Mutants of a nanobody against a bacterial PAS/PAC sensor protein

The target is a putative PAS/PAC sensor protein from bacteria, and the sequence used may be one domain of it. The binder is a nanobody (VHH) of 123 residues. The structures here are computed, and the changes in binding are a model's expectations, not laboratory observations. Residues are numbered straight along each chain, not by an antibody scheme.

Target sequence: MTKAAMKTLSDMKQETDVPVVITDEQGFVTYVNDRFTSVFGWSMAEINGQIITVVIPEGFHAPHHLGFSRFLSTENSTILNHPLHLVGITKDGLEIQAEHLIMAEKHQGEWVFMAMLRPL
Starting nanobody: QVQLQESGGGLVQAGDSLRLSCAASGRISDNYIVGWFRQAPGKEREFVAASIFGDYYADSVKGRFTISRNNAKNTVYLQMNSLKPEDTAVYYCVAVPVWAFADVGDADGYDYWGQGTQVTVSS

This is the structural model for those sequences.
């Protein structure tokens, strides 16, 4: 399977046309762009410091928490850097089908997780 | 909660083909990694194939086995061609949500396992 082109943290912070969210290694949101706010309903002020699972369907919260913990230990995951058609949840609870591109970078010994969430 | 049930195993001769099926009782979708592991007597569980955004195969089965899935029918398939005696094993259907960030080749990364179906390939 061909690997998607790598994107950097700088690339993510320059993106204006596709919703972007960035978290620390514990999964707490540190950045969203304006397009994310338009589509998912969270302003930067509202979502900063919230756990990323607020945009994930509730039935997947537990697997996500376990997976985050596993990744920090193993540093291996097949799903990174591959477009995935997944459901995201807006602030108002609406389900949005979106192409998720999830990436991770290590900065000064700590992971940063980044996602582009293109509505389908 | 997902329950998986394999079928289609059996005794065949080297060179034969078999198709394994895996019925899921809970909804599976593109939100799940699905796959197959196998275990020969006295050996560790071994990755065979997985499907998510693409298909992944162990080197020992590439070109001979094909994984597929039908999400509408909650079914996963493994088409096994050009079978060899070394393919003899219990084959397990596996699944885990994508959100679990699994590595497809890591048996410990899968939450749901079927009971297995025996495939025996005689020379």
């Amino acid at each position: 399977m061909t690997k998607a082109a790598m994107k950097t943290l700088s690339d993510m912070k320059q993106e204006t046309d596709v919703p972007v969210v960035i978290t620390d290694e514990q999964g707490f949101v540190t950045y969203v762009n304006d397009r994310f706010t338009s589509v998912f309903g969270w302003s930067m002020a509202e979502i900063n410091g919230q756990i990323i699972t607020v945009v994930i369907p509730e039935g997947f919260h537990a697997p996500h928490h376990l997976g985050f913990s596993r990744f920090l230990s193993t540093e291996n995951s097949t799903i990174l850097n591959h477009p995935l058609h997944l459901v995201g949840i807006t602030k108002d609870g609406l389900e949005i089908q979106a192409e998720h591109l999830i990436m991770a970078e290590k900065h000064q010994g700590e992971w940063v997780f980044m996602a582009m969430l293109r509505p389908l | 909660q997902v329950q998986l049930q394999e079928s289609g195993g059996g005794l065949v001769q080297a060179g034969d083909s078999l198709r394994l099926s895996c019925a899921a009782s809970g909804r599976i979708s593109d939100n799940y990694i699905v796959g197959w592991f196998r275990q020969a007597p006295g050996k560790e569980r071994e990755f065979v194939a997985a499907s998510i955004f693409g298909d992944y195969y162990a080197d020992s089965v590439k070109g001979r086995f094909t994984i597929s899935r039908n999400n509408a029918k909650n079914t996963v398939y493994l088409q096994m061609n050009s079978l060899k005696p070394e393919d003899t094993a219990v084959y397990y259907c596996v699944a885990v949500p994508v959100w679990a960030f699994a590595d497809v080749g890591d048996a410990d990364g899968y939450d749901y396992w079927g009971q297995g179906t025996q495939v025996t390939v005689s020379s």

In the modelled complex, the starting nanobody relies mostly on CDR3. W99 fills a greasy pocket made by the target's I56, F60, H64, L86, H100 and I102. Next to it, F101 lies against the target's H64, G67, F68, I79 and I102, and its backbone bonds to S77. A102 pairs backbone to backbone with the target's T78. From CDR2, I52 and F53 cover L84, with F53 also on H82. From CDR1, N31 and Y32 lean on F60. This design is the first reference.

Incorporating W to L at position 99 is predicted to reduce affinity. W99 touches six target residues; L99 keeps only H64 and L86. Leucine is probably too small to fill a pocket that takes a tryptophan. The reference stays as it is.

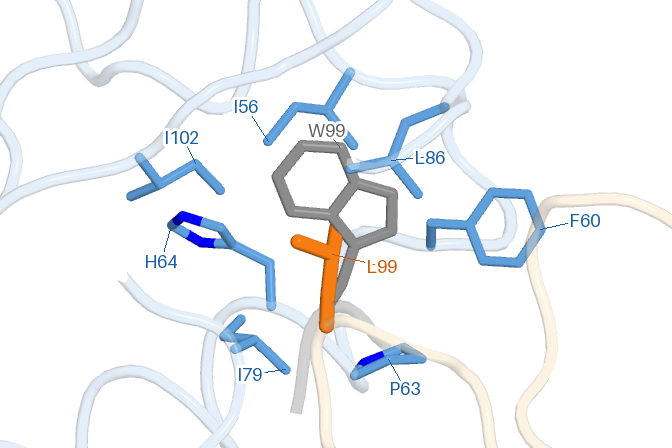
Close-up of W to L at position 99, old side chain gray, new one orange, and target residues including F60, H64, L86 and I102 in blue. These views use one predicted model apiece and draw its polar contacts as dashes; the text counts only contacts that most of the models share.

When F to M at position 53 and A to I at position 102 are introduced together, the complex with the target is predicted to be tighter. M53 stays on the target's L84 and trades H82 for H85. I102 keeps the backbone pairing with T78, adds a backbone bond to S77 and reaches R70. The larger side chain at 102 may help by covering more surface, but the two mutations are not separated. This mutant becomes the reference.

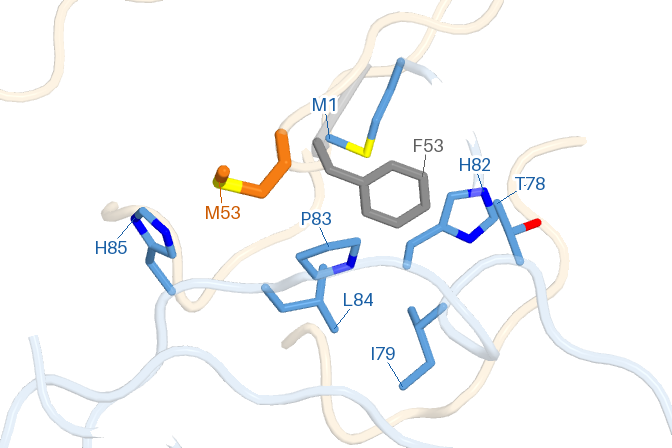
Close-up of F to M at position 53, with target residues including T78, H82, L84 and H85.

When you put Y to R at position 56 and F to M at position 101 into the binder, predicted affinity for the target holds. Y56 touches the target's T78 and bonds to H82, while R56 finds no steady partner. M101 keeps G67 and I79 but loses F68, S77 and the backbone bond to S77. M53 gains T78 and I79, which may offset some of this. The reference is unchanged.

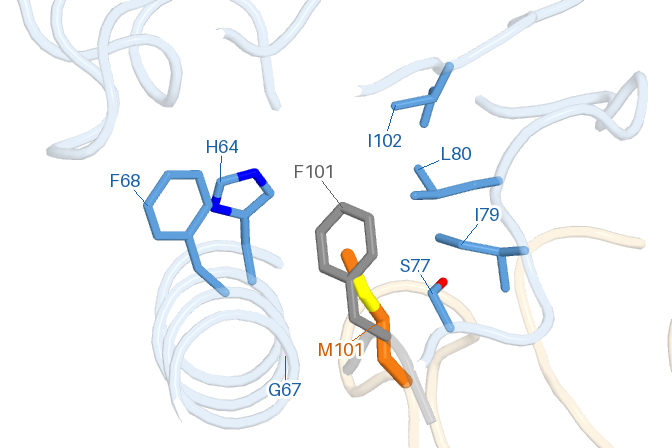
Close-up of F to M at position 101, with target residues including G67, F68, S77 and I79.

With F to D at position 101, the overall complex seems more tightly bound, by the model's estimate. The aromatic ring gives up the target's G67 and F68. In exchange, the D101 side chain bonds to S77 and to the backbone of T78 and I79. A small charged group probably suits this polar stretch of loop better than a ring does. This is a single mutation, so the predicted gain belongs to it, and the mutant becomes the reference.

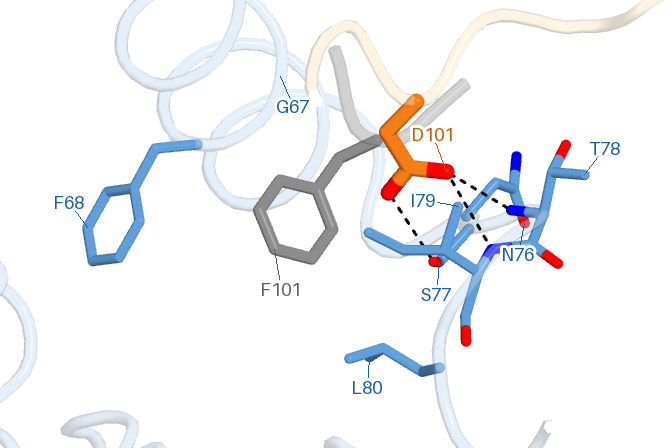
Close-up of F to D at position 101, with target residues including S77, T78 and I79.

Incorporating M to L at position 53 and A to G at position 100 is predicted to reduce affinity greatly. In the reference, M53 covers the target's H82 and L84, and the backbone of A100 bonds to R70. The model finds no placement of the mutant it can trust, so there are no new contacts to read. Glycine may make CDR3 too flexible, but L53 could equally be at fault. The reference stays.

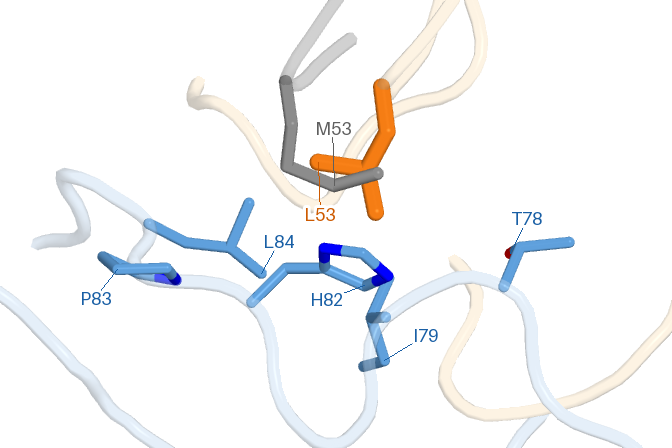
Close-up of M to L at position 53, with target residues including T78, H82 and L84.

When D to S at position 30 and M to Y at position 53 are introduced, the complex with the target is predicted to be tighter. D30 only rests against the target's H85; the S30 side chain also bonds to the H85 backbone. Y53 keeps H82 and L84, touches T78, and bonds to both H82 and the T78 backbone. Tyrosine probably suits this mixed patch because it offers a ring and a hydroxyl at once. The two mutations share the credit, and the mutant becomes the reference.

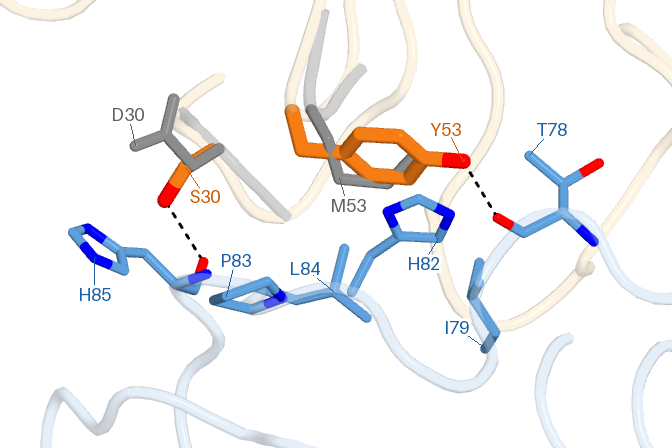
Close-up of M to Y at position 53 and D to S at position 30, with target residues including T78, H82, L84 and H85.

When you put I to V at position 52 and D to F at position 101 into the binder, predicted affinity for the target falls sharply. I52 only grazes the target in the reference, and V52 does the same. F101 lies on G67, I79 and I102 and keeps a backbone bond to S77, but the side-chain bonds of D101 are gone. Losing those polar bonds is the likelier cause, though the pair is not separated. The reference stays.

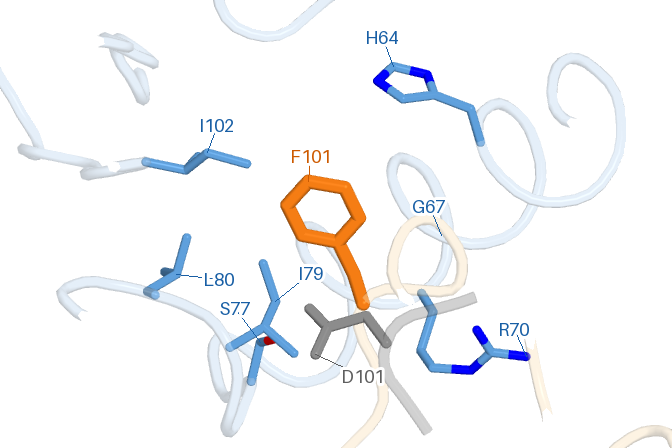
Close-up of D to F at position 101, with target residues including G67, S77, I79 and I102.

With S to T at position 30 and Y to F at position 32, the overall complex seems just as tightly bound, according to the model. T30 keeps both the packing on the target's H85 and the bond to its backbone. F32 stays on F60, as Y32 does. Threonine still has a hydroxyl and phenylalanine still has a ring, which probably explains the even result. The reference is kept.

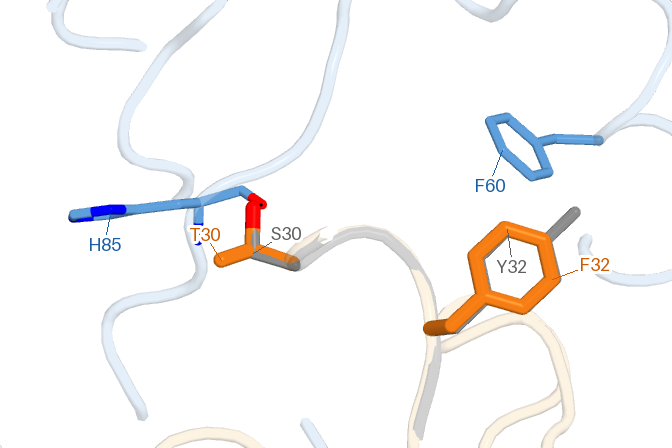
Close-up of S to T at position 30 and Y to F at position 32, with target residues F60 and H85.

Incorporating S to K at position 30 and N to G at position 31 is predicted to reduce affinity. K30 loses the bond to the target's H85 backbone and only skims H85 and Q97. N31 packs on F60, L86 and V87 and bonds to the V87 backbone; G31 has no side chain to do this, and just brushes the surface. Either loss could account for the result. The reference stays.

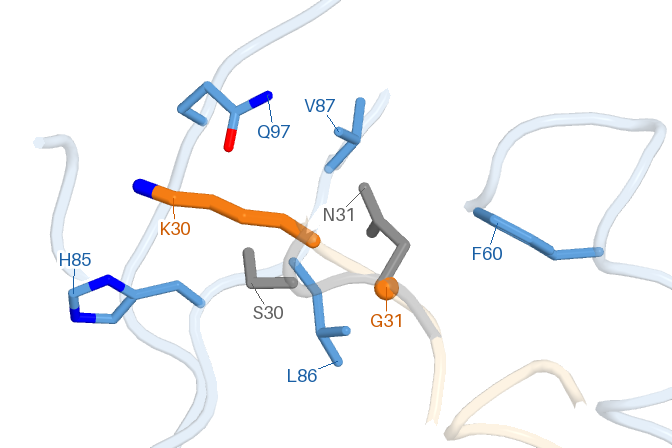
Close-up of N to G at position 31 and S to K at position 30, with target residues F60, H85, L86, V87 and Q97.

When W to T at position 99 is introduced, the complex with the target is predicted to be far weaker. Of the seven target residues W99 touches, T99 keeps only H64. A100 picks up P63, which does not make up for it. Threonine is small and partly polar, so it probably leaves the greasy pocket largely empty. The reference is unchanged.

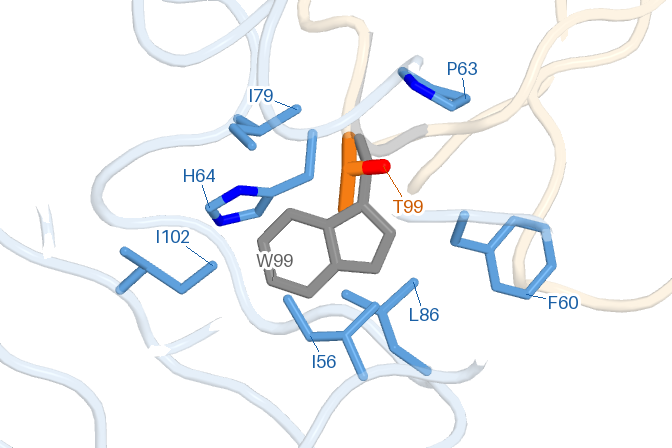
Close-up of W to T at position 99, with target residues including I56, F60, H64 and L86.

When you put W to G at position 99 and I to L at position 102 into the binder, predicted affinity for the target falls sharply. The model again has no trusted placement, so neither G99 nor L102 has contacts to compare. Removing the W99 side chain empties the pocket and is probably enough to explain the drop; what L102 adds is unknown. The reference stays.

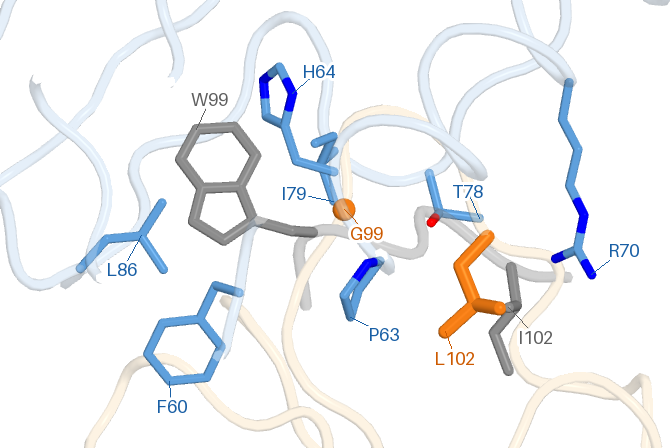
Close-up of W to G at position 99 and I to L at position 102, with target residues including F60, H64, T78 and L86.

With A to G at position 100 and D to F at position 101, the overall complex seems much more loosely bound in the model. No reliable placement emerges here either. At stake are the backbone bond from A100 to the target's R70 and the side-chain bonds of D101 to S77, T78 and I79. Giving up the charged group probably hurts, but G100 may contribute as well. The reference is kept.

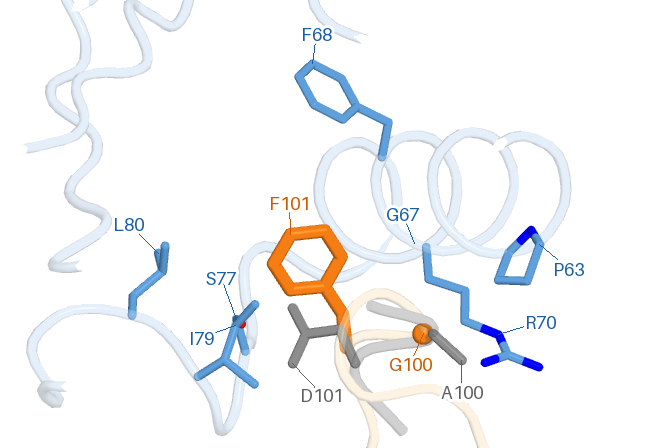
Close-up of D to F at position 101 and A to G at position 100, with target residues including G67, R70, S77 and I79.

Incorporating S to Y at position 30 and A to Y at position 100 is predicted to reduce affinity. Y30 packs on the target's H85, L86 and Q97 but loses the bond to the H85 backbone. Y100 gains P63 and L66 and keeps its backbone bond to R70. More surface is touched, yet the prediction is worse, and the contacts do not fully explain why. The reference stays.

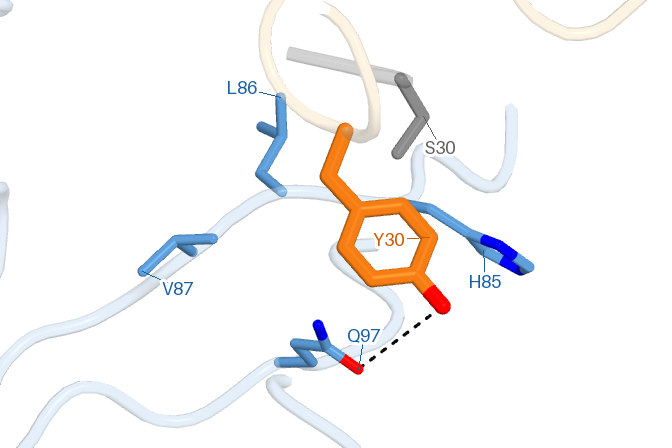
Close-up of S to Y at position 30, with target residues H85, L86, V87 and Q97.

When Y to L at position 53 and D to Y at position 101 are introduced, the complex with the target is predicted to be far weaker. L53 touches only P83, losing T78, H82 and L84 along with both kinds of side-chain bond. Y101 spreads over G67, F68, S77 and I79, with a backbone bond to S77, but makes none of D101's side-chain bonds. The loss of polar bonds at both positions probably matters, in unknown shares. The reference is unchanged.

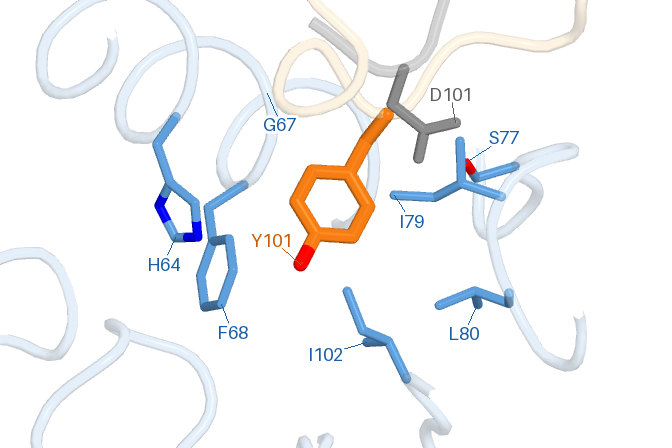
Close-up of D to Y at position 101, with target residues including G67, F68, S77 and I79.

When you put R to S at position 27 and V to M at position 98 into the binder, predicted affinity for the target holds. Neither R27 nor S27 has a steady contact. M98 keeps V98's packing on the target's L84 and L86 and adds I79. The longer side chain fits, but the extra contact seems to bring no clear benefit. The reference stays.

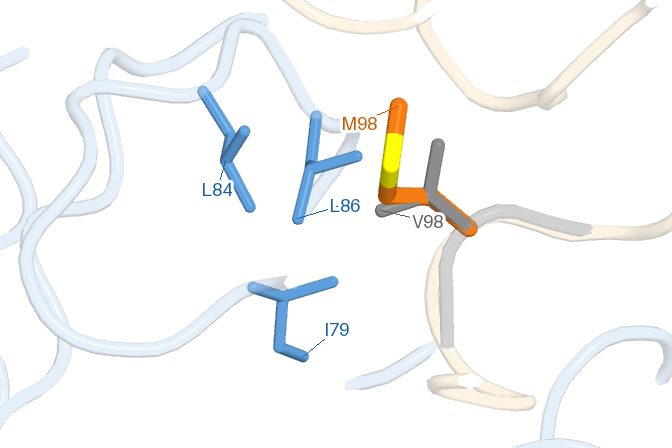
Close-up of V to M at position 98, with target residues I79, L84 and L86.

The best design overall is therefore the mutant that brought in S30 and Y53, which also carries D101 and I102 from earlier references. It is predicted to bind far better than the starting nanobody.

Final nanobody: QVQLQESGGGLVQAGDSLRLSCAASGRISSNYIVGWFRQAPGKEREFVAASIYGDYYADSVKGRFTISRNNAKNTVYLQMNSLKPEDTAVYYCVAVPVWADIDVGDADGYDYWGQGTQVTVSS

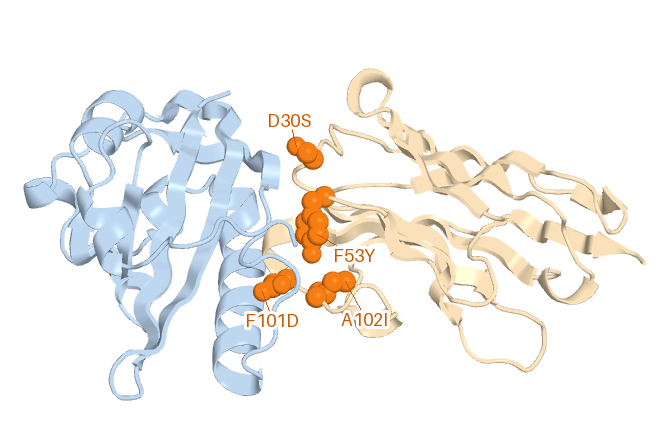
The whole final complex, target pale blue and binder pale orange, with the side chains that differ from the start as orange spheres.

What this target wants, as far as the predictions go, is a large aromatic anchor at position 99, set into the pocket around F60, H64 and L86. Leucine and threonine each fare worse there on their own. Position 101 favors a small acidic side chain facing S77, T78 and I79. Phenylalanine and tyrosine are best avoided there: replacing F101 with D helps by itself, and each return to a ring goes with a large drop, though always alongside another mutation.

Position 53 seems to favor tyrosine, which can both pack and bond near T78, H82 and L84; leucine does badly twice, but never alone. Position 30 suits a small hydroxyl side chain beside H85, and lysine and tyrosine look less suitable, again with partners involved. N31 is worth keeping for its hold on V87, and an aromatic ring at position 32 is enough to cover F60. Position 98 accepts valine or methionine. Isoleucine at position 102 arrived with a gain it shares with M53. Alanine is the cautious choice at position 100, since glycine and tyrosine both appear only in weaker mutants, never by themselves. The broader lesson is that touching more surface is not enough: the predictions favor filling the greasy pocket and meeting the polar loop with polar side chains.